# Helix contacts of a minibinder on a Streptomyces barstar-domain protein

A serine in a short, glycine-rich helix of the target meets both the first and third helices of the 70-residue starting binder. The target is a barstar (barnase inhibitor) domain-containing protein from Streptomyces. All structures and effects described here are predictions, with no input from binding measurements.

Target sequence: MSGYLVPDRFDVIAYNADHQASAILRWVGENHDFTMTADGPWGQVSGKGADCFDALSRIREQLEPAGWFLGVNGARRDTWPSGSCRGAGGFLVCHLTPGVLPRREDLIQTFHEAPRETLATVAEQIHFEEQWRTSL

Starting binder: MKKKDENFYSIRKVFRYIQKKLEENGEPEEVKRILKQALSSGDVDEEDKFVLEFLIEMVEQYHKKKKKKR

Backbone model:
């Protein structure tokens, strides 16, 4: 059993309409080649990316057609990883406030629990980041 | 994306090195020492400082939990 800088498994909650269920996210990889798997009511899906945030997004895109949303900070509409966050594996994201540059307290862990009402699709998250960028 | 990737300790290089050390059964104290050394160099911008400090905290918390579990 190897010791990683970051836990190799995250126990999370997934939401679908008025349901919730347990899910497990696992990751492996290094450099620019990360793979994440998500085990839940849907079975197992996987995603690849240059960091774990990208890999998470690939998983989310597969879950969204069935109405499943992962209750993690990296799936919030108003979060996005900086370049340094991506460089550190994608385990941190910045909470974004329109018109405001992120500060240290805006750095939060990608796979920590997020409130259901804050979750969005990957496309909605991208749109929010684009609007935030233009608001500065 | 205004990263100083030509610097001695770009975040990506530090993370990759630490990940390899842990996979080789490296001691968490060695990993913390490397992170603290990177943090104390003169060329770390404020965002990188925050990321490095976070990584130090994660190493401390993760290995503490893992040792108590075992």
């Amino acid at each position: 059993m190897s010791g990683y800088l970051v836990p190799d498994r995250f126990d999370v909650i997934a939401y679908n309409a008025d349901h919730q269920a347990s899910a497990i996210l696992r990751w492996v990889g290094e450099n620019h080649d990360f793979t994440m798997t998500a085990d839940g009511p849907w079975g197992q899906v996987s995603g690849k990316g240059a960091d774990c945030f990208d890999a998470l997004s690939r998983i989310r895109e597969q879950l969204e057609p069935a109405g499943w949303f992962l209750g993690v900070n990296g799936a919030r509409r108003d979060t996005w990883p900086s370049g340094s966050c991506r460089g550190a594996g994608g385990f941190l994201v910045c909470h974004l406030t329109p018109g405001v540059l992120p500060r240290r307290e805006d750095l939060i862990q990608t796979f920590h629990e997020a409130p259901r009402e804050t979750l969005a699709t990957v496309a909605e998250q991208i749109h929010f980041e684009e609007q935030w960028r233009t608001s500065l | 994306m205004k990263k100083k990737d030509e610097n001695f300790y770009s975040i990506r290089k530090v993370f990759r090195y630490i990940q390899k050390k842990l996979e080789e059964n490296g001691e968490p104290e060695e990993v913390k020492r490397i992170l603290k050394q990177a943090l104390s160099s003169g060329d770390v911008d404020e965002e990188d400082k925050f990321v490095l400090e976070f990584l130090i905290e994660m190493v401390e918390q993760y290995h503490k939990k893992k040792k108590k579990k075992r």

That serine is target S84. Each variant carries one or two swaps and is compared with the reference, the best design up to that point.

## The flanks and the area around target S84

The first variant combines E to R at position 23 with F to W at position 50, and is predicted to strengthen binding. Binder E23 has no steady contact, whereas R23 forms a salt bridge with target E30. Binder F50 rests on target R104, and the larger W50 also covers P102 and R103. Either the charge pairing or the broader ring could be responsible, and both swaps enter the reference.

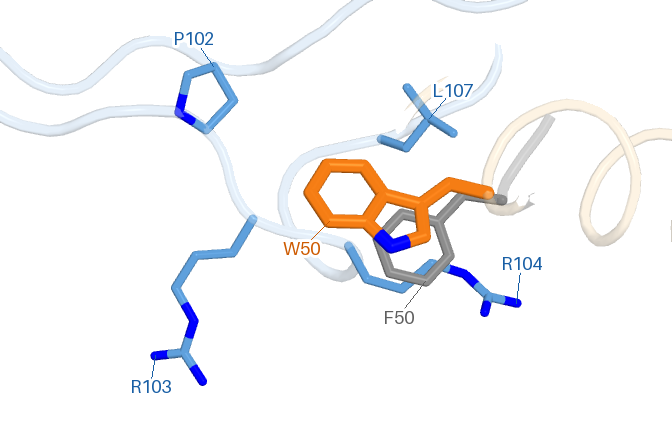
F to W at binder position 50 near target P102, R103, R104 and L107, with the old side chain gray, the new one orange and target residues blue. Only one of the repeated predictions is pictured each time, with dashes for its possible hydrogen bonds; the text follows the consensus of the predictions, so the two can differ.

With V to M at position 51, predicted affinity decreases. The valine sits against target S84 and C85, but the methionine variant cannot be placed reliably. A longer side chain may not fit so close to the target helix, and V51 stays.

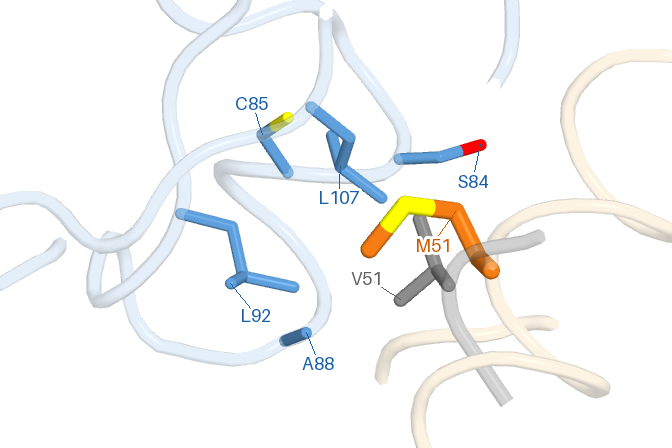
V to M at binder position 51, with target S84, C85, A88, L92 and L107.

Swapping Q to Y at position 19 is expected to hurt. The glutamine hydrogen-bonds to the backbone of target G29, while the tyrosine lies against E30 instead. Binder R12 also loses its bond to the target N31 backbone. Ring packing appears to be poor compensation for these bonds, and the swap is dropped.

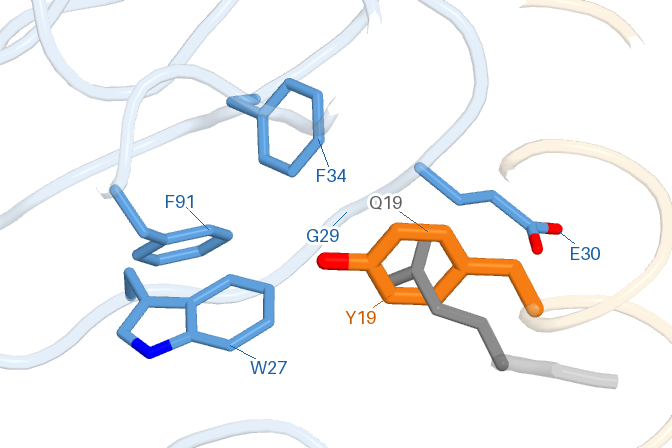
Q to Y at binder position 19, with target W27, G29, E30, F34 and F91.

K to L at position 4 leaves predicted affinity about the same. Neither side chain at this early position in the first helix makes steady contact with the target, so the lysine is retained.

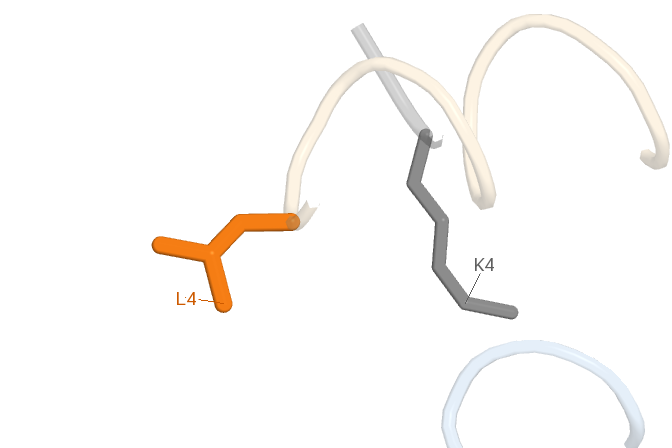
K to L at binder position 4, with the old binder laid onto the new pose and no target residue near enough to draw.

## The hydrophobic patch and the target N31 loop

F to W at position 54 is predicted to strengthen binding. The phenylalanine touches target L92, L107 and Q109, whereas the tryptophan lies across V6, F91 and L92, a nonpolar surface that plausibly suits its larger ring. Binder V51 now also reaches target L92, and binder Q19 moves its backbone bond from target G29 to L5. Although binder R12 loses a bond to target H32, this variant becomes the reference.

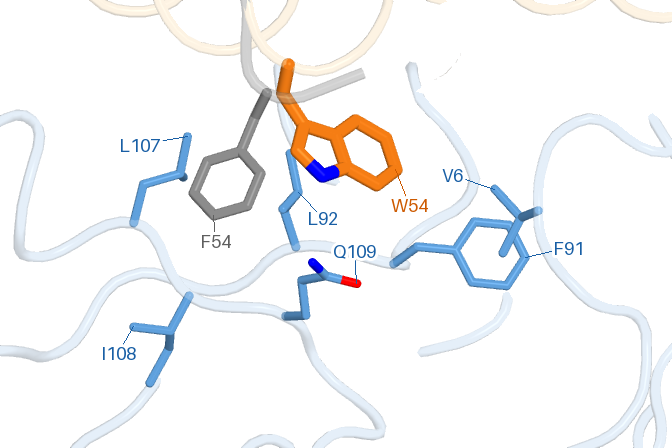
F to W at binder position 54, with target V6, F91, L92, L107, I108 and Q109.

Pairing R to F at position 12 with E to F at position 57 sharply decreases predicted affinity. In the reference, binder R12 bonds to the target N31 backbone and lies against H32 and G87, while binder E57 only grazes target R104. The variant has no dependable binding pose and is discarded. Losing the arginine's hydrogen bond is a plausible cause, but the two swaps cannot be separated.

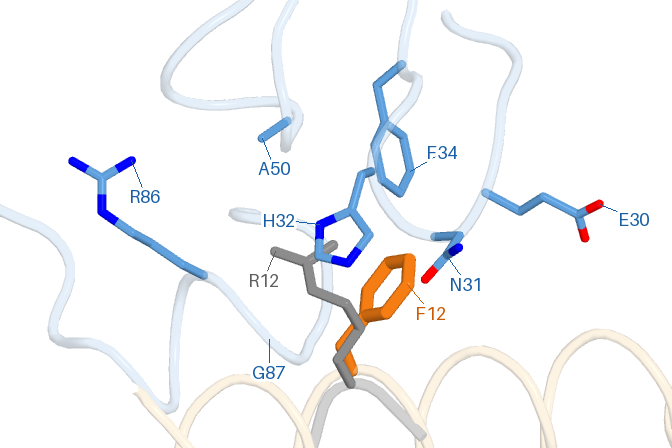
R to F at binder position 12, with the variant laid onto the earlier pose and target E30, N31, H32, F34, A50, R86 and G87 drawn.

Q to V at position 19, together with V to E at position 51, is expected to hurt severely. No reliable pose emerges. A valine side chain cannot reproduce the bond from binder Q19 to the target L5 backbone, and glutamate puts a charge where binder V51 meets target S84 and L92. Either could be damaging, and neither is kept.

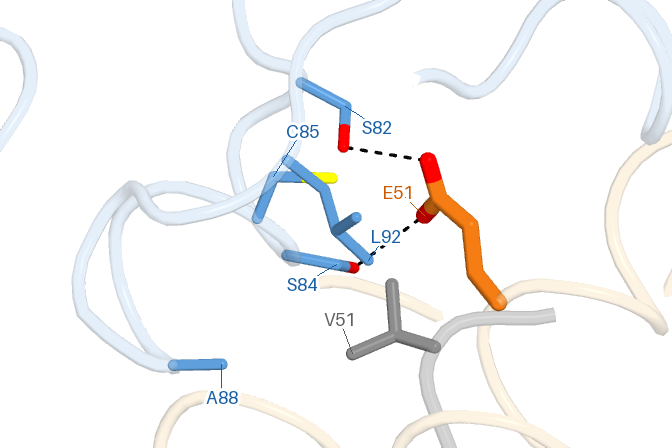
V to E at binder position 51, with target S82, S84, C85, A88 and L92.

Predicted affinity increases with R to N at position 16. The arginine simply leans on target N31. The asparagine keeps that contact and hydrogen-bonds to both its side chain and its backbone, suggesting that a short amide matches this loop well. The reference now includes N16.

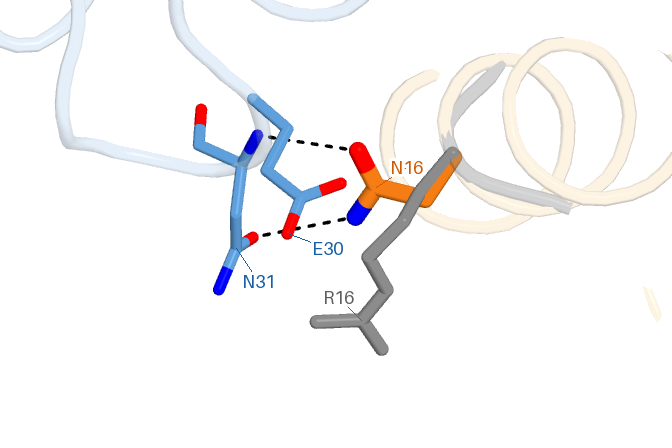
R to N at binder position 16, with target E30 and N31.

## The target helix from G83 to A88

I to L at position 11 is predicted to weaken binding. The isoleucine spans target S84, G87 and A88, but the leucine touches only S84, and a new contact between binder W54 and target Q109 does not offset the loss. The two side chains are the same size, so the position of the branch probably matters. The swap is not adopted.

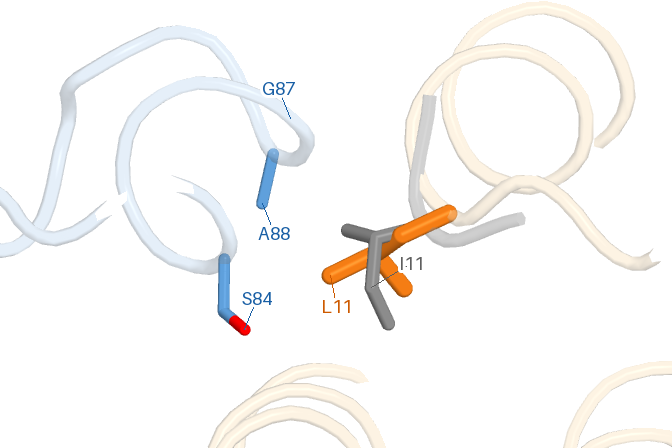
I to L at binder position 11, with target S84, G87 and A88.

With I to A at position 11, predicted affinity falls steeply. Alanine likewise reaches only target S84, although binder R12 regains its bond to target H32. The results suggest that both nonpolar bulk and shape are needed to cover this shallow surface, and I11 remains.

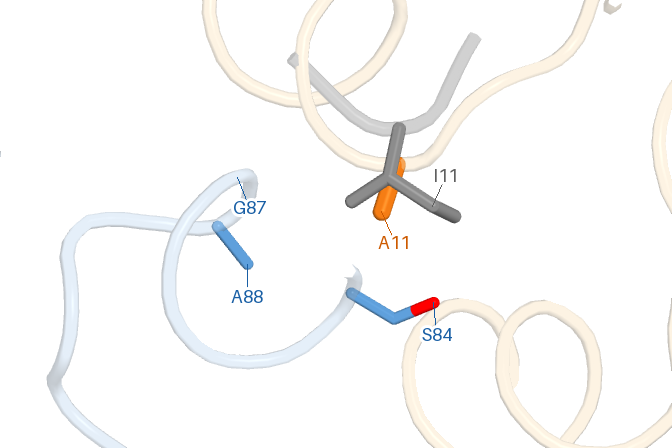
I to A at binder position 11, with target S84, G87 and A88.

R to Q at position 12 is expected to hurt. Glutamine preserves the bond to the target N31 backbone and the contact with G87, but rests on N31 in place of H32. Binder F8 gains contacts with target G83, R86 and G87. The backbone bond alone therefore seems insufficient, and the arginine, which is retained, may contribute through its reach or charge.

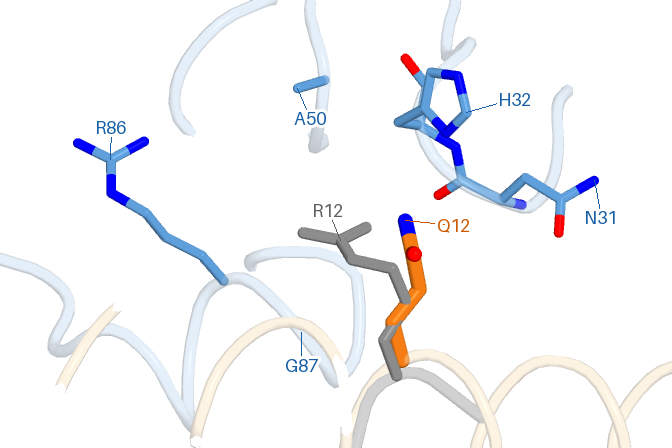
R to Q at binder position 12, with target N31, H32, A50, R86 and G87.

V to S at position 51 is predicted to weaken binding greatly. Serine replaces the valine's packing against target S84 and L92 with a hydrogen bond to S84. Further bonds appear from the binder E47 backbone to target S84 and from binder Y62 to the target G3 backbone, yet they do not compensate. Along with the methionine result, this points to a need for a compact nonpolar side chain, and valine is kept.

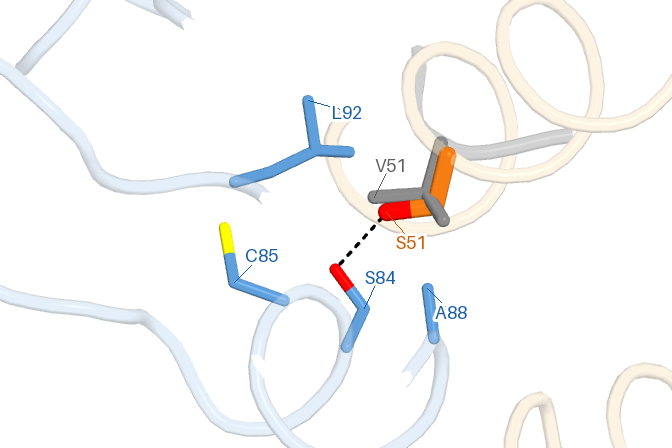
V to S at binder position 51, with target S84, C85, A88 and L92.

## The target's N-terminal segment

V to A at position 59 is expected to help. The valine presses on target L5, which the alanine hardly reaches. Binder I18 also loses contact with target L5, while binder W54 gains target Q109. These contacts do not clearly explain the gain, though a smaller residue may let the helix settle differently. A59 is carried forward.

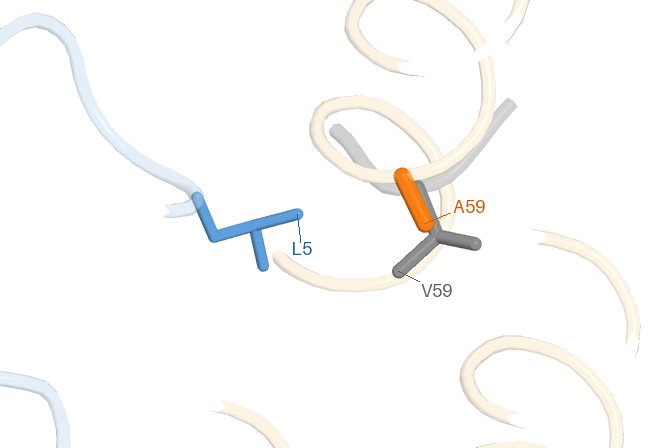
V to A at binder position 59, with target L5.

Combining Q to N at position 19 with Y to R at position 62 has little effect on predicted affinity. Binder N19 keeps the bond to the target L5 backbone and the contact with Y4, but no longer packs against L5. Binder Y62 rests on target L5, whereas R62 touches M1 and bonds to the backbone of S2 and Y4. Gains and losses may cancel, and the reference is unchanged.

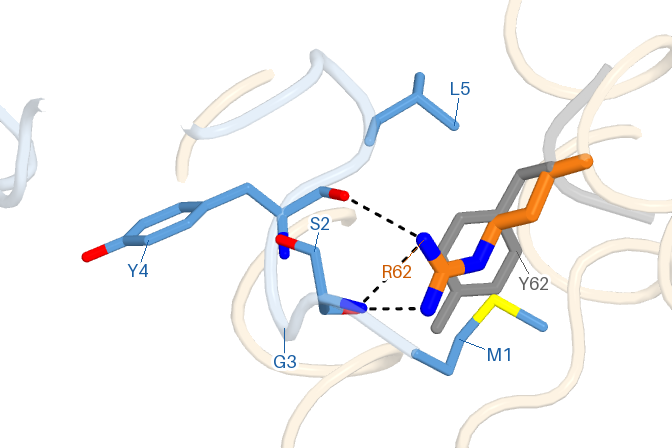
Y to R at binder position 62, with target M1, S2, G3, Y4 and L5.

Predicted affinity increases when M to Q at position 58 accompanies K to Y at position 66. Binder Q58 lies against target L5 as the methionine does, and binder Y66 meets target M1 where the lysine has no steady partner. Farther away, binder N7 gains a bond to target S84 and binder F8 touches target H32, while binder N16 loses its bonds to target N31. The added aromatic contact may contribute, but neither swap is tested alone. Both join the reference.

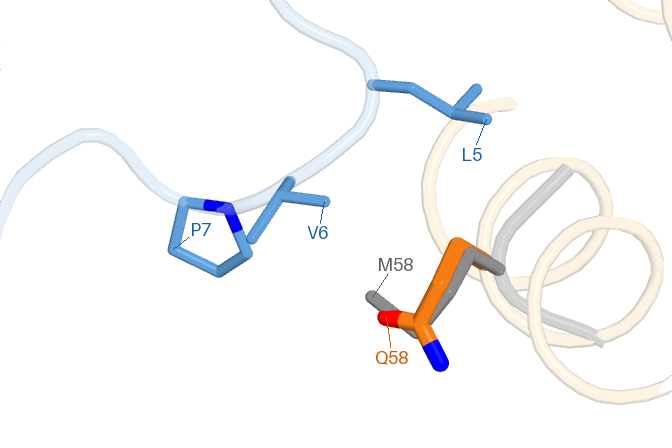
M to Q at binder position 58, with target L5, V6 and P7.

On its own, Q to N at position 19 is predicted to weaken binding. Both amides touch target Y4 and bond to the L5 backbone, so the local contacts do not explain the decrease. The shorter side chain may shift the first helix: binder N7 and F8 lose their contacts with target S84 and H32, respectively, although binder F15, N16 and L55 gain others. Glutamine is retained.

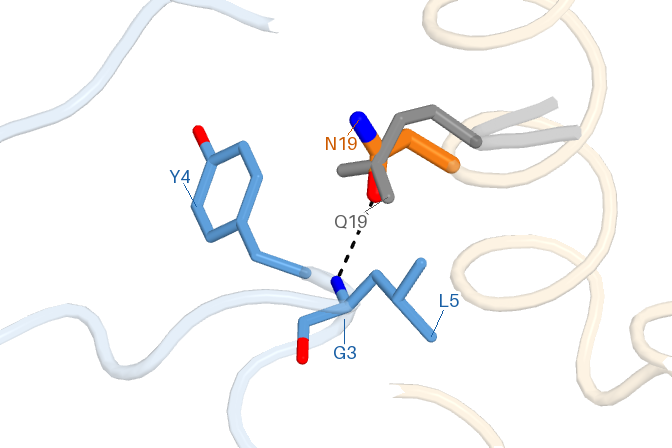
Q to N at binder position 19, with target G3, Y4 and L5.

## The resulting interface

The best design carries N16, R23, W50, W54, Q58, A59 and Y66. Its modelled interface is confident, and it is predicted to bind far more strongly than the starting binder.

Final binder: MKKKDENFYSIRKVFNYIQKKLRENGEPEEVKRILKQALSSGDVDEEDKWVLEWLIEQAEQYHKKYKKKR

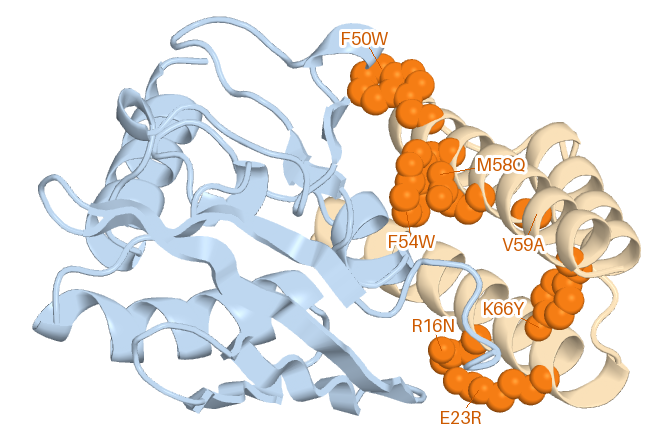
The final complex, with the target pale blue, the binder pale orange and side chains that differ from the start as orange spheres.

Around the target's S84 helix, the predictions favor close-fitting, branched nonpolar side chains, namely isoleucine at binder position 11 and valine at 51. Binder N7 and D48 hydrogen-bond to target S84, and binder F8, F15 and L55 cover the neighboring surface. Tryptophan is favored at 54, over target V6, F91 and L92. It is also present at 50, in the favorable pairing with R23, where it covers target P102 to R104 beside the salt bridge from binder E53 to target R104.

Target backbone calls for polar partners of suitable length. Arginine at binder position 12 reaches target N31, A50, R86 and G87, and glutamine at 19 reaches target L5. Asparagine is preferred to arginine at 16, although its bonds do not persist in the final model. Along the target's N-terminal segment, the predictions favor a small residue at 59 and the combination of binder Q58 and Y66.

The swaps expected to hurt include leucine or alanine at 11, a longer or polar side chain at 51, glutamine at 12, and tyrosine or an unaccompanied asparagine at 19. At position 51 in particular, an added hydrogen bond is predicted to be no substitute for snug nonpolar packing.